User: The target is protein YrbB from Gammaproteobacteria: MSDLFSIQFDKDAQLFRVSGELTLESASAVMAETETLFDTKSELDIDLAGVSRADSASLALLITWMRQAKQSEKTISFRNLPNQMRAIAGASGLDEFLPIQ

The starting nanobody, numbered sequentially along its chain, is: QVQLQESGGGLVQPGGSLRLSCAASGFTFSEEYMYWVRQAPEKGLEWVSTITSKGANTYYKESVKGRFTVSRDNAKNTLYLQMNSLKPEDAAQYYCATFIWENDALSGFYRGQGTQVTVSS

Predicted starting complex, target first:
Amino acid sequence: MSDLFSIQFDKDAQLFRVSGELTLESASAVMAETETLFDTKSELDIDLAGVSRADSASLALLITWMRQAKQSEKTISFRNLPNQMRAIAGASGLDEFLPIQ
Amino acid sequence: QVQLQESGGGLVQPGGSLRLSCAASGFTFSEEYMYWVRQAPEKGLEWVSTITSKGANTYYKESVKGRFTVSRDNAKNTLYLQMNSLKPEDAAQYYCATFIWENDALSGFYRGQGTQVTVSS
Repeated sequence: MSDLFSIQFDKDAQLFRVSGELTLESASAVMAETETLFDTKSELDIDLAGVSRADSASLALLITWMRQAKQSEKTISFRNLPNQMRAIAGASGLDEFLPIQ
Repeated sequence: QVQLQESGGGLVQPGGSLRLSCAASGFTFSEEYMYWVRQAPEKGLEWVSTITSKGANTYYKESVKGRFTVSRDNAKNTLYLQMNSLKPEDAAQYYCATFIWENDALSGFYRGQGTQVTVSS
């Protein structure tokens, strides 16, 4: 298990489950692991319920994933944003635009 | 510059249908994902649907899946939302929207003025 984060596809739920930390400290490792993780799916449903810590880097990661989806003609949505991430998105005005289930 | 103009809203009874249109200009429509979002009275904006640049893939909020169909005509720079089996909870101001990307970076987010959908008997 990663000390900082985990991202795994849940086949039964058809969701990518994210847990751990989405922070400035973990962002590079998260980006590296997700570089190819989404390759086999055309519909990316990202469950963030397991995120335990988030800072402004978490929002940048969501935008990066949206960019990756766009480059590959994939759809993407987000579920169960923790209150900390909702607050960050709201402060940036992006909560109105994110595809949130 | 970027302009999005929604039309097609109106008053319908529960179970009825409406087709919304969104005319787009000021950007390369065929290169951008398009979105439908809505806002009910005293509520925040709510994402409804996404369609990819070429229209190859679509995605929907669970509460509208199976009832709404998003489509686009890239030759006419027009986005559509076919809404069937409308429910009172679908009543809202509907907006089309897009993210504009420049050199793989988010440059901006835009939406139109909206069109009103009212569902009542």

Reply: Every structure and effect on binding here comes from a prediction model, so each is a plausible guess rather than a measurement.

User: What does the binder mutation T52->Y in CDR2 do?

Reply: It is expected to reduce affinity sharply. T52 touches and hydrogen-bonds to target E73, whereas the tyrosine variant cannot be placed reliably. The ring may be too bulky. The starting design remains the template.

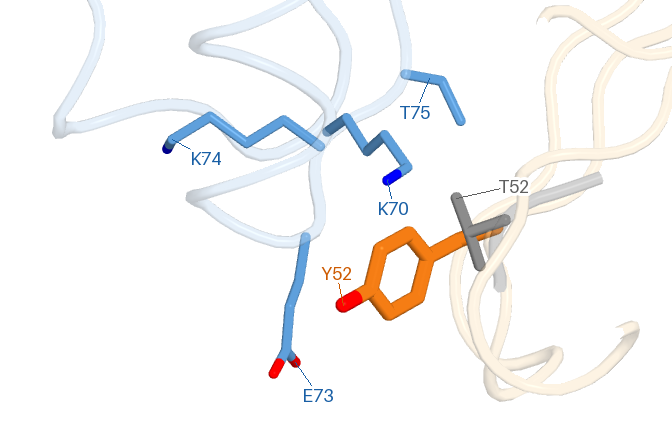
T52->Y is shown with the old side chain gray, the new one orange, and target K70, E73, K74 and T75 blue. Here and below, any dashes link polar atoms that lie close in one sampled model; the discussion ignores those that don't recur across predictions.

User: What about Y33->E in CDR1?

Reply: That is a large predicted loss. Y33 lies against target K70, E73 and K74 and hydrogen-bonds to the backbone of A69 and K74. Glutamate gives no dependable pose, perhaps because it removes the ring and brings negative charge near E73.

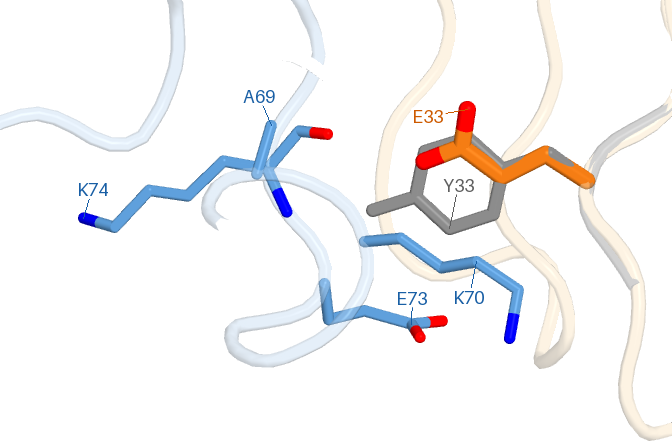
Y33->E is overlaid on the earlier pose beside target A69, K70, E73 and K74.

User: And E31->W, also in CDR1?

Reply: Predicted affinity is about the same, so the template stays. Either residue bonds to target K70 through its own backbone, which probably makes the side chain unimportant.

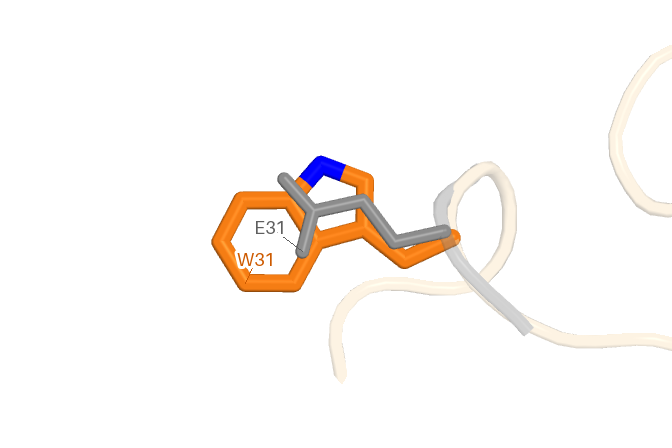
E31->W is shown with no target residue close enough to draw.

User: How does W101->E in CDR3 fare?

Reply: It is predicted to destabilize the complex. W101 rests on target I63, M66, R67 and K70, while the variant's placement is uncertain. Despite the positive charges nearby, this patch seems to prefer a broad nonpolar partner.

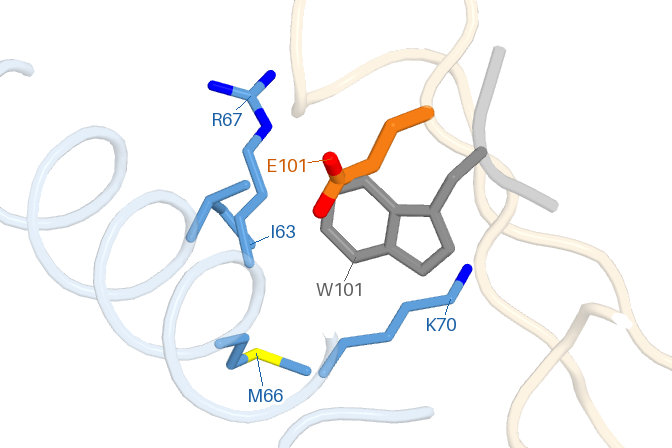
W101->E is shown with target I63, M66, R67 and K70.

User: What happens with G55->K in CDR2?

Reply: Predicted affinity increases greatly, and this becomes the template. Glycine only grazes target E73, but lysine lies against it and adds a backbone hydrogen bond. Binder S53 also gains a bond to E73, although K54 and Y59 lose some packing. A closer fit around E73 is the likely benefit.

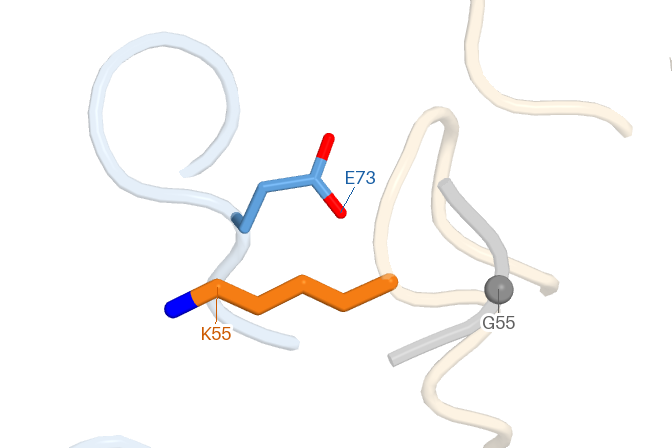
G55->K is shown with target E73.

User: And A105->E in CDR3?

Reply: No real change in affinity is predicted, and A105 stays. Neither residue makes steady contact with the target.

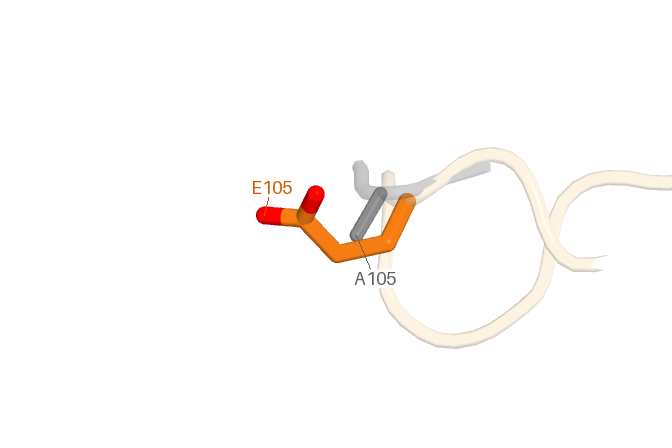
A105->E is shown with no target residue within drawing range.

User: What does Y33->E do on this template?

Reply: It again gives a much poorer predicted binder. The tyrosine's contacts around target K70 give way to an unresolved pose, so K55 apparently cannot compensate.

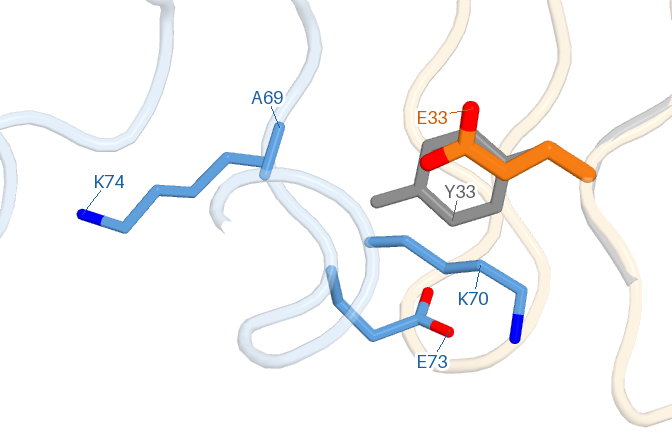
Y33->E is superimposed on the earlier pose near target A69, K70, E73 and K74.

User: What about A56->G in CDR2?

Reply: It is expected to enhance affinity and joins the template. Both residues merely brush target E73. Elsewhere, binder K54, F99 and F109 gain contact with target E73, L94 and G93, respectively, while D104 loses a backbone bond to target R67. Glycine may let the loop settle more comfortably.

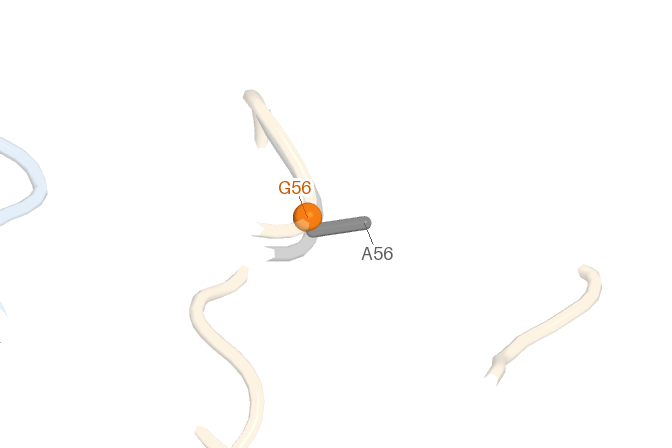
A56->G is shown with no target residue near enough to draw.

User: And T58->V in CDR2?

Reply: Predicted affinity decreases, so T58 stays. Its faint contact with target T75 disappears, as do binder N57's bond to the target E73 backbone and F99's contact with target L94. Valine is similar in size, suggesting that the hydroxyl helps position the loop.

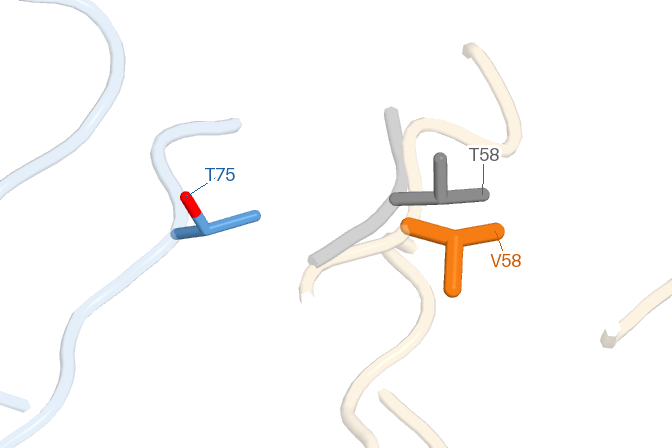
T58->V is shown with target T75.

User: How does F109->A in CDR3 fare?

Reply: It is predicted to be roughly neutral and is not kept. Phenylalanine covers target G93, L94 and F97, while alanine reaches only F97. Binder L106 now touches target L94 and R111 forms a salt bridge with target E96, possibly offsetting the losses.

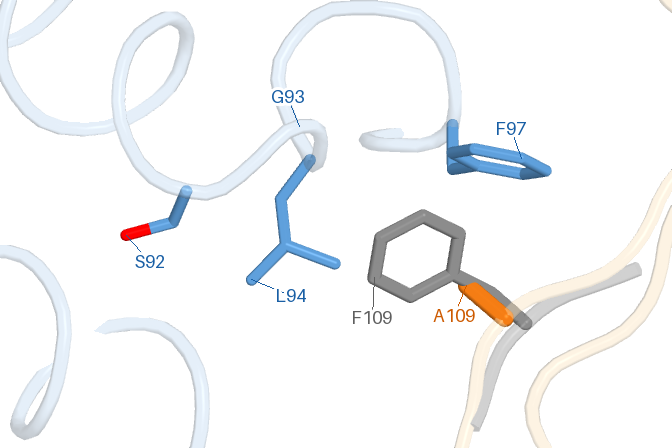
F109->A is shown with target S92, G93, L94 and F97.

User: What does Y33->H do?

Reply: It is a predicted loss. Histidine still lies against target K70 and E73 and bonds to the K74 backbone, but loses the A69 bond. The pose shifts, and binder framework residues L45 and W47 lose contact with target E96 and P99. The smaller ring seems only a partial substitute.

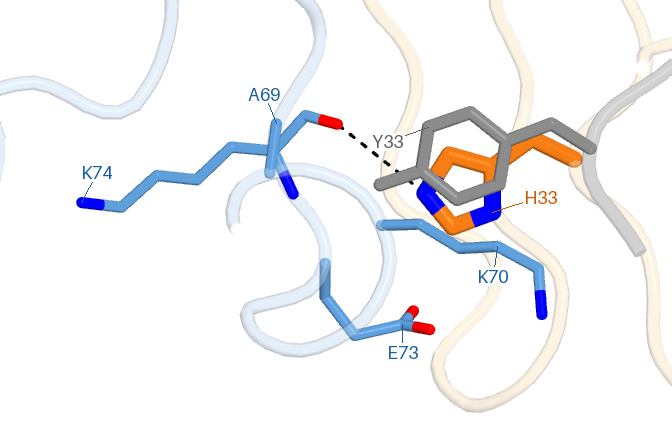
Y33->H is shown with target A69, K70, E73 and K74.

User: And Y33->Q?

Reply: It is predicted to destabilize the complex severely. Glutamine retains contact with target K70 and the K74 backbone bond, but gives up the A69 bond and the packing against E73 and K74. Hydrogen bonding apparently cannot replace a ring's flat surface.

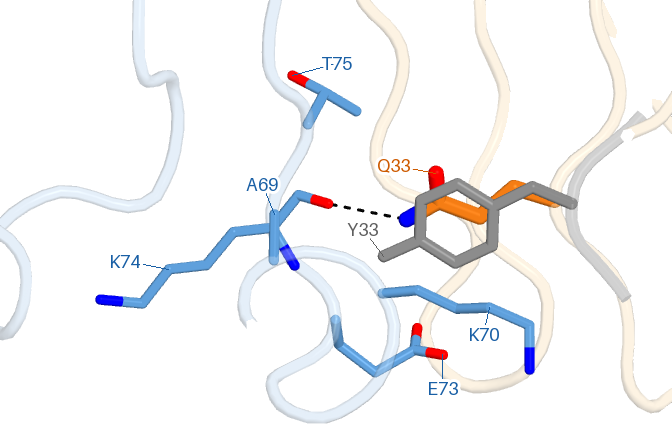
Y33->Q is shown with target A69, K70, E73, K74 and T75.

User: What about S53->H in CDR2?

Reply: This is a poorer predicted binder. Serine hydrogen-bonds to target E73 through both backbone and side chain, whereas histidine only leans on it. Binder K54 and N57 also lose contacts with E73, suggesting that the larger residue disturbs the loop.

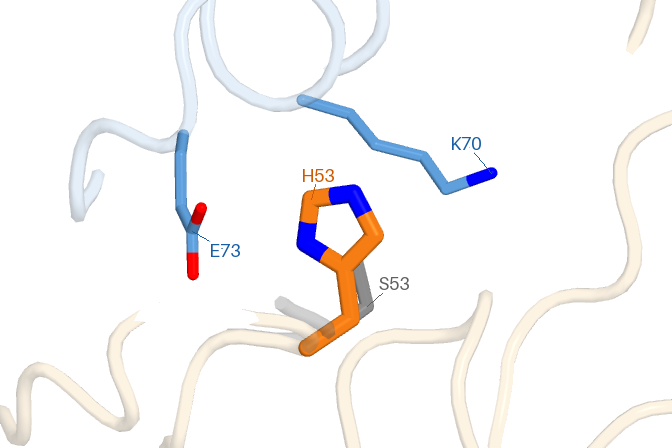
S53->H is shown with target K70 and E73.

User: What happens with F99->L in CDR3?

Reply: It is predicted to stabilize the complex and enters the template. Leucine keeps contact with target M66 and F97 but not L94, and binder R111 gains a salt bridge to target E96. That bridge also accompanies F109->A without a net benefit, so leucine's fit to this nonpolar patch may contribute.

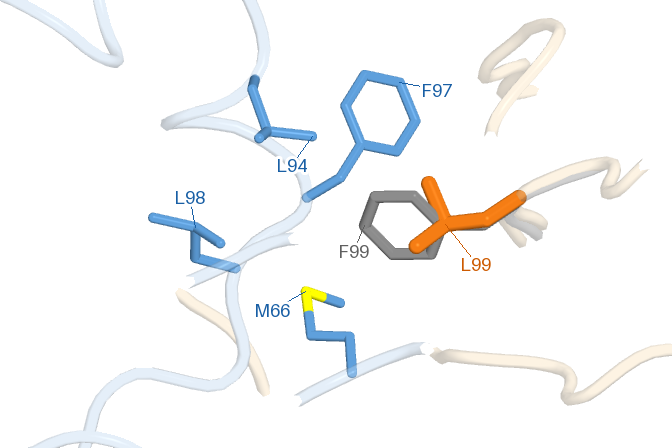
F99->L is shown with target M66, L94, F97 and L98.

User: And K55->R?

Reply: Predicted affinity holds steady, and K55 stays. Arginine makes the same backbone bond and side-chain contact with target E73, so either long, positive residue seems suitable.

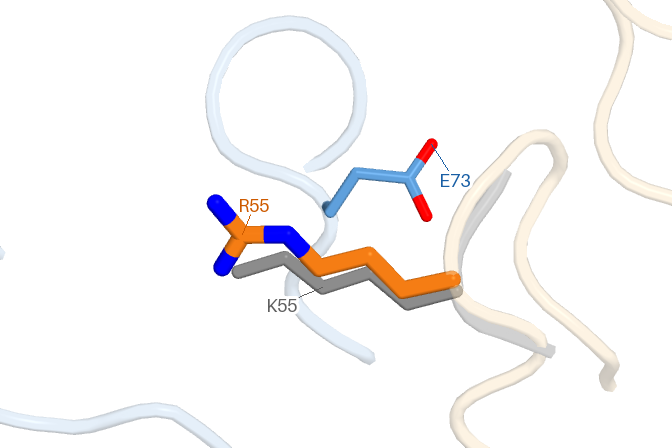
K55->R is shown with target E73.

User: How does T52->E fare?

Reply: It is expected to reduce affinity greatly. Threonine bonds to target E73, while the glutamate variant has no trustworthy pose. Extra length and repulsion from E73 are both plausible causes.

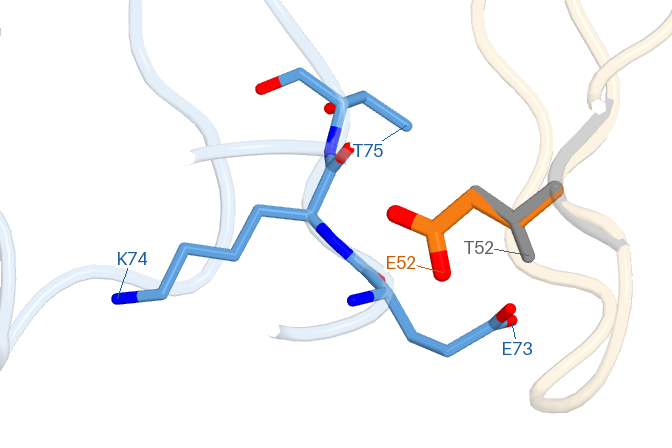
T52->E is overlaid on the earlier pose beside target E73, K74 and T75.

User: What about Y33->I?

Reply: Predicted affinity decreases steeply. Isoleucine touches only target K70 and makes none of tyrosine's hydrogen bonds, so hydrophobicity alone appears insufficient.

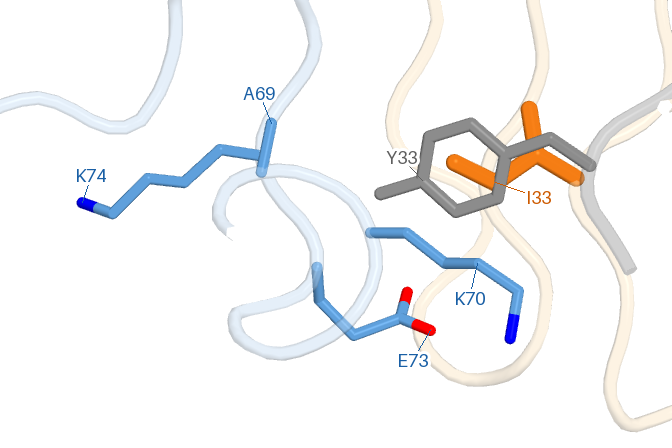
Y33->I is shown with target A69, K70, E73 and K74.

User: What does T52->Y do on the current template?

Reply: It remains a large predicted loss. Without threonine's bond to target E73, the binder again cannot be placed with confidence. Together with the glutamate result, this suggests little room at the position.

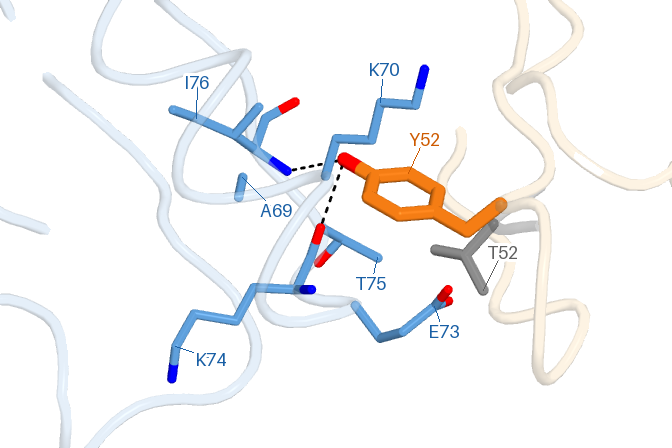
T52->Y is shown with target A69, K70, E73, K74, T75 and I76.

User: And S53->K?

Reply: This is a far poorer predicted binder. Lysine touches target E73 but loses serine's hydrogen bonds, and binder T52 loses its hold on E73 too. As with histidine, size probably disrupts the loop, even with a complementary charge.

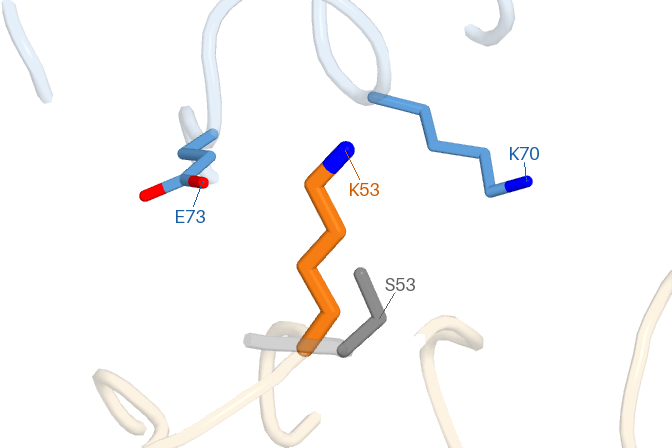
S53->K is shown with target K70 and E73.

User: Which design is best overall?

Reply: The template carrying G55->K/A56->G/F99->L is a far better predicted binder than the start, with a confidently modelled interface. Its sequence is: QVQLQESGGGLVQPGGSLRLSCAASGFTFSEEYMYWVRQAPEKGLEWVSTITSKKGNTYYKESVKGRFTVSRDNAKNTLYLQMNSLKPEDAAQYYCATLIWENDALSGFYRGQGTQVTVSS

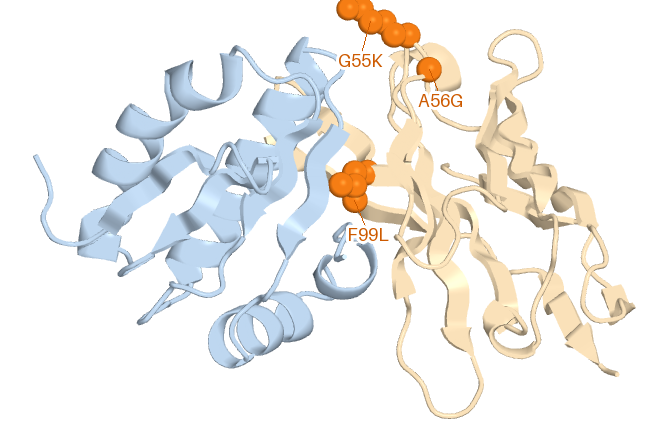
The final complex is shown with the target pale blue, the binder pale orange, and the side chains changed by G55->K/A56->G/F99->L as orange spheres.

User: What does this target want from a binder?

Reply: The predictions favor a CDR2 loop fitted around target E73, with small hydroxyl residues at binder positions 52 and 53, lysine or arginine at 55, glycine at 56 and threonine at 58. Alongside it, they favor tyrosine at 33, which combines ring packing with hydrogen bonds to the target backbone.

In CDR3, they favor nonpolar side chains: tryptophan at 101 against target I63, M66, R67 and K70, and leucine over phenylalanine at 99 against target M66 and F97. Binder positions 31, 105 and 109 tolerate the substitutions tried.

The predictions argue against enlarging binder residues 52 or 53, replacing Y33, or trading an existing fit for an apparently complementary charge, as with lysine at 53 or glutamate at 101.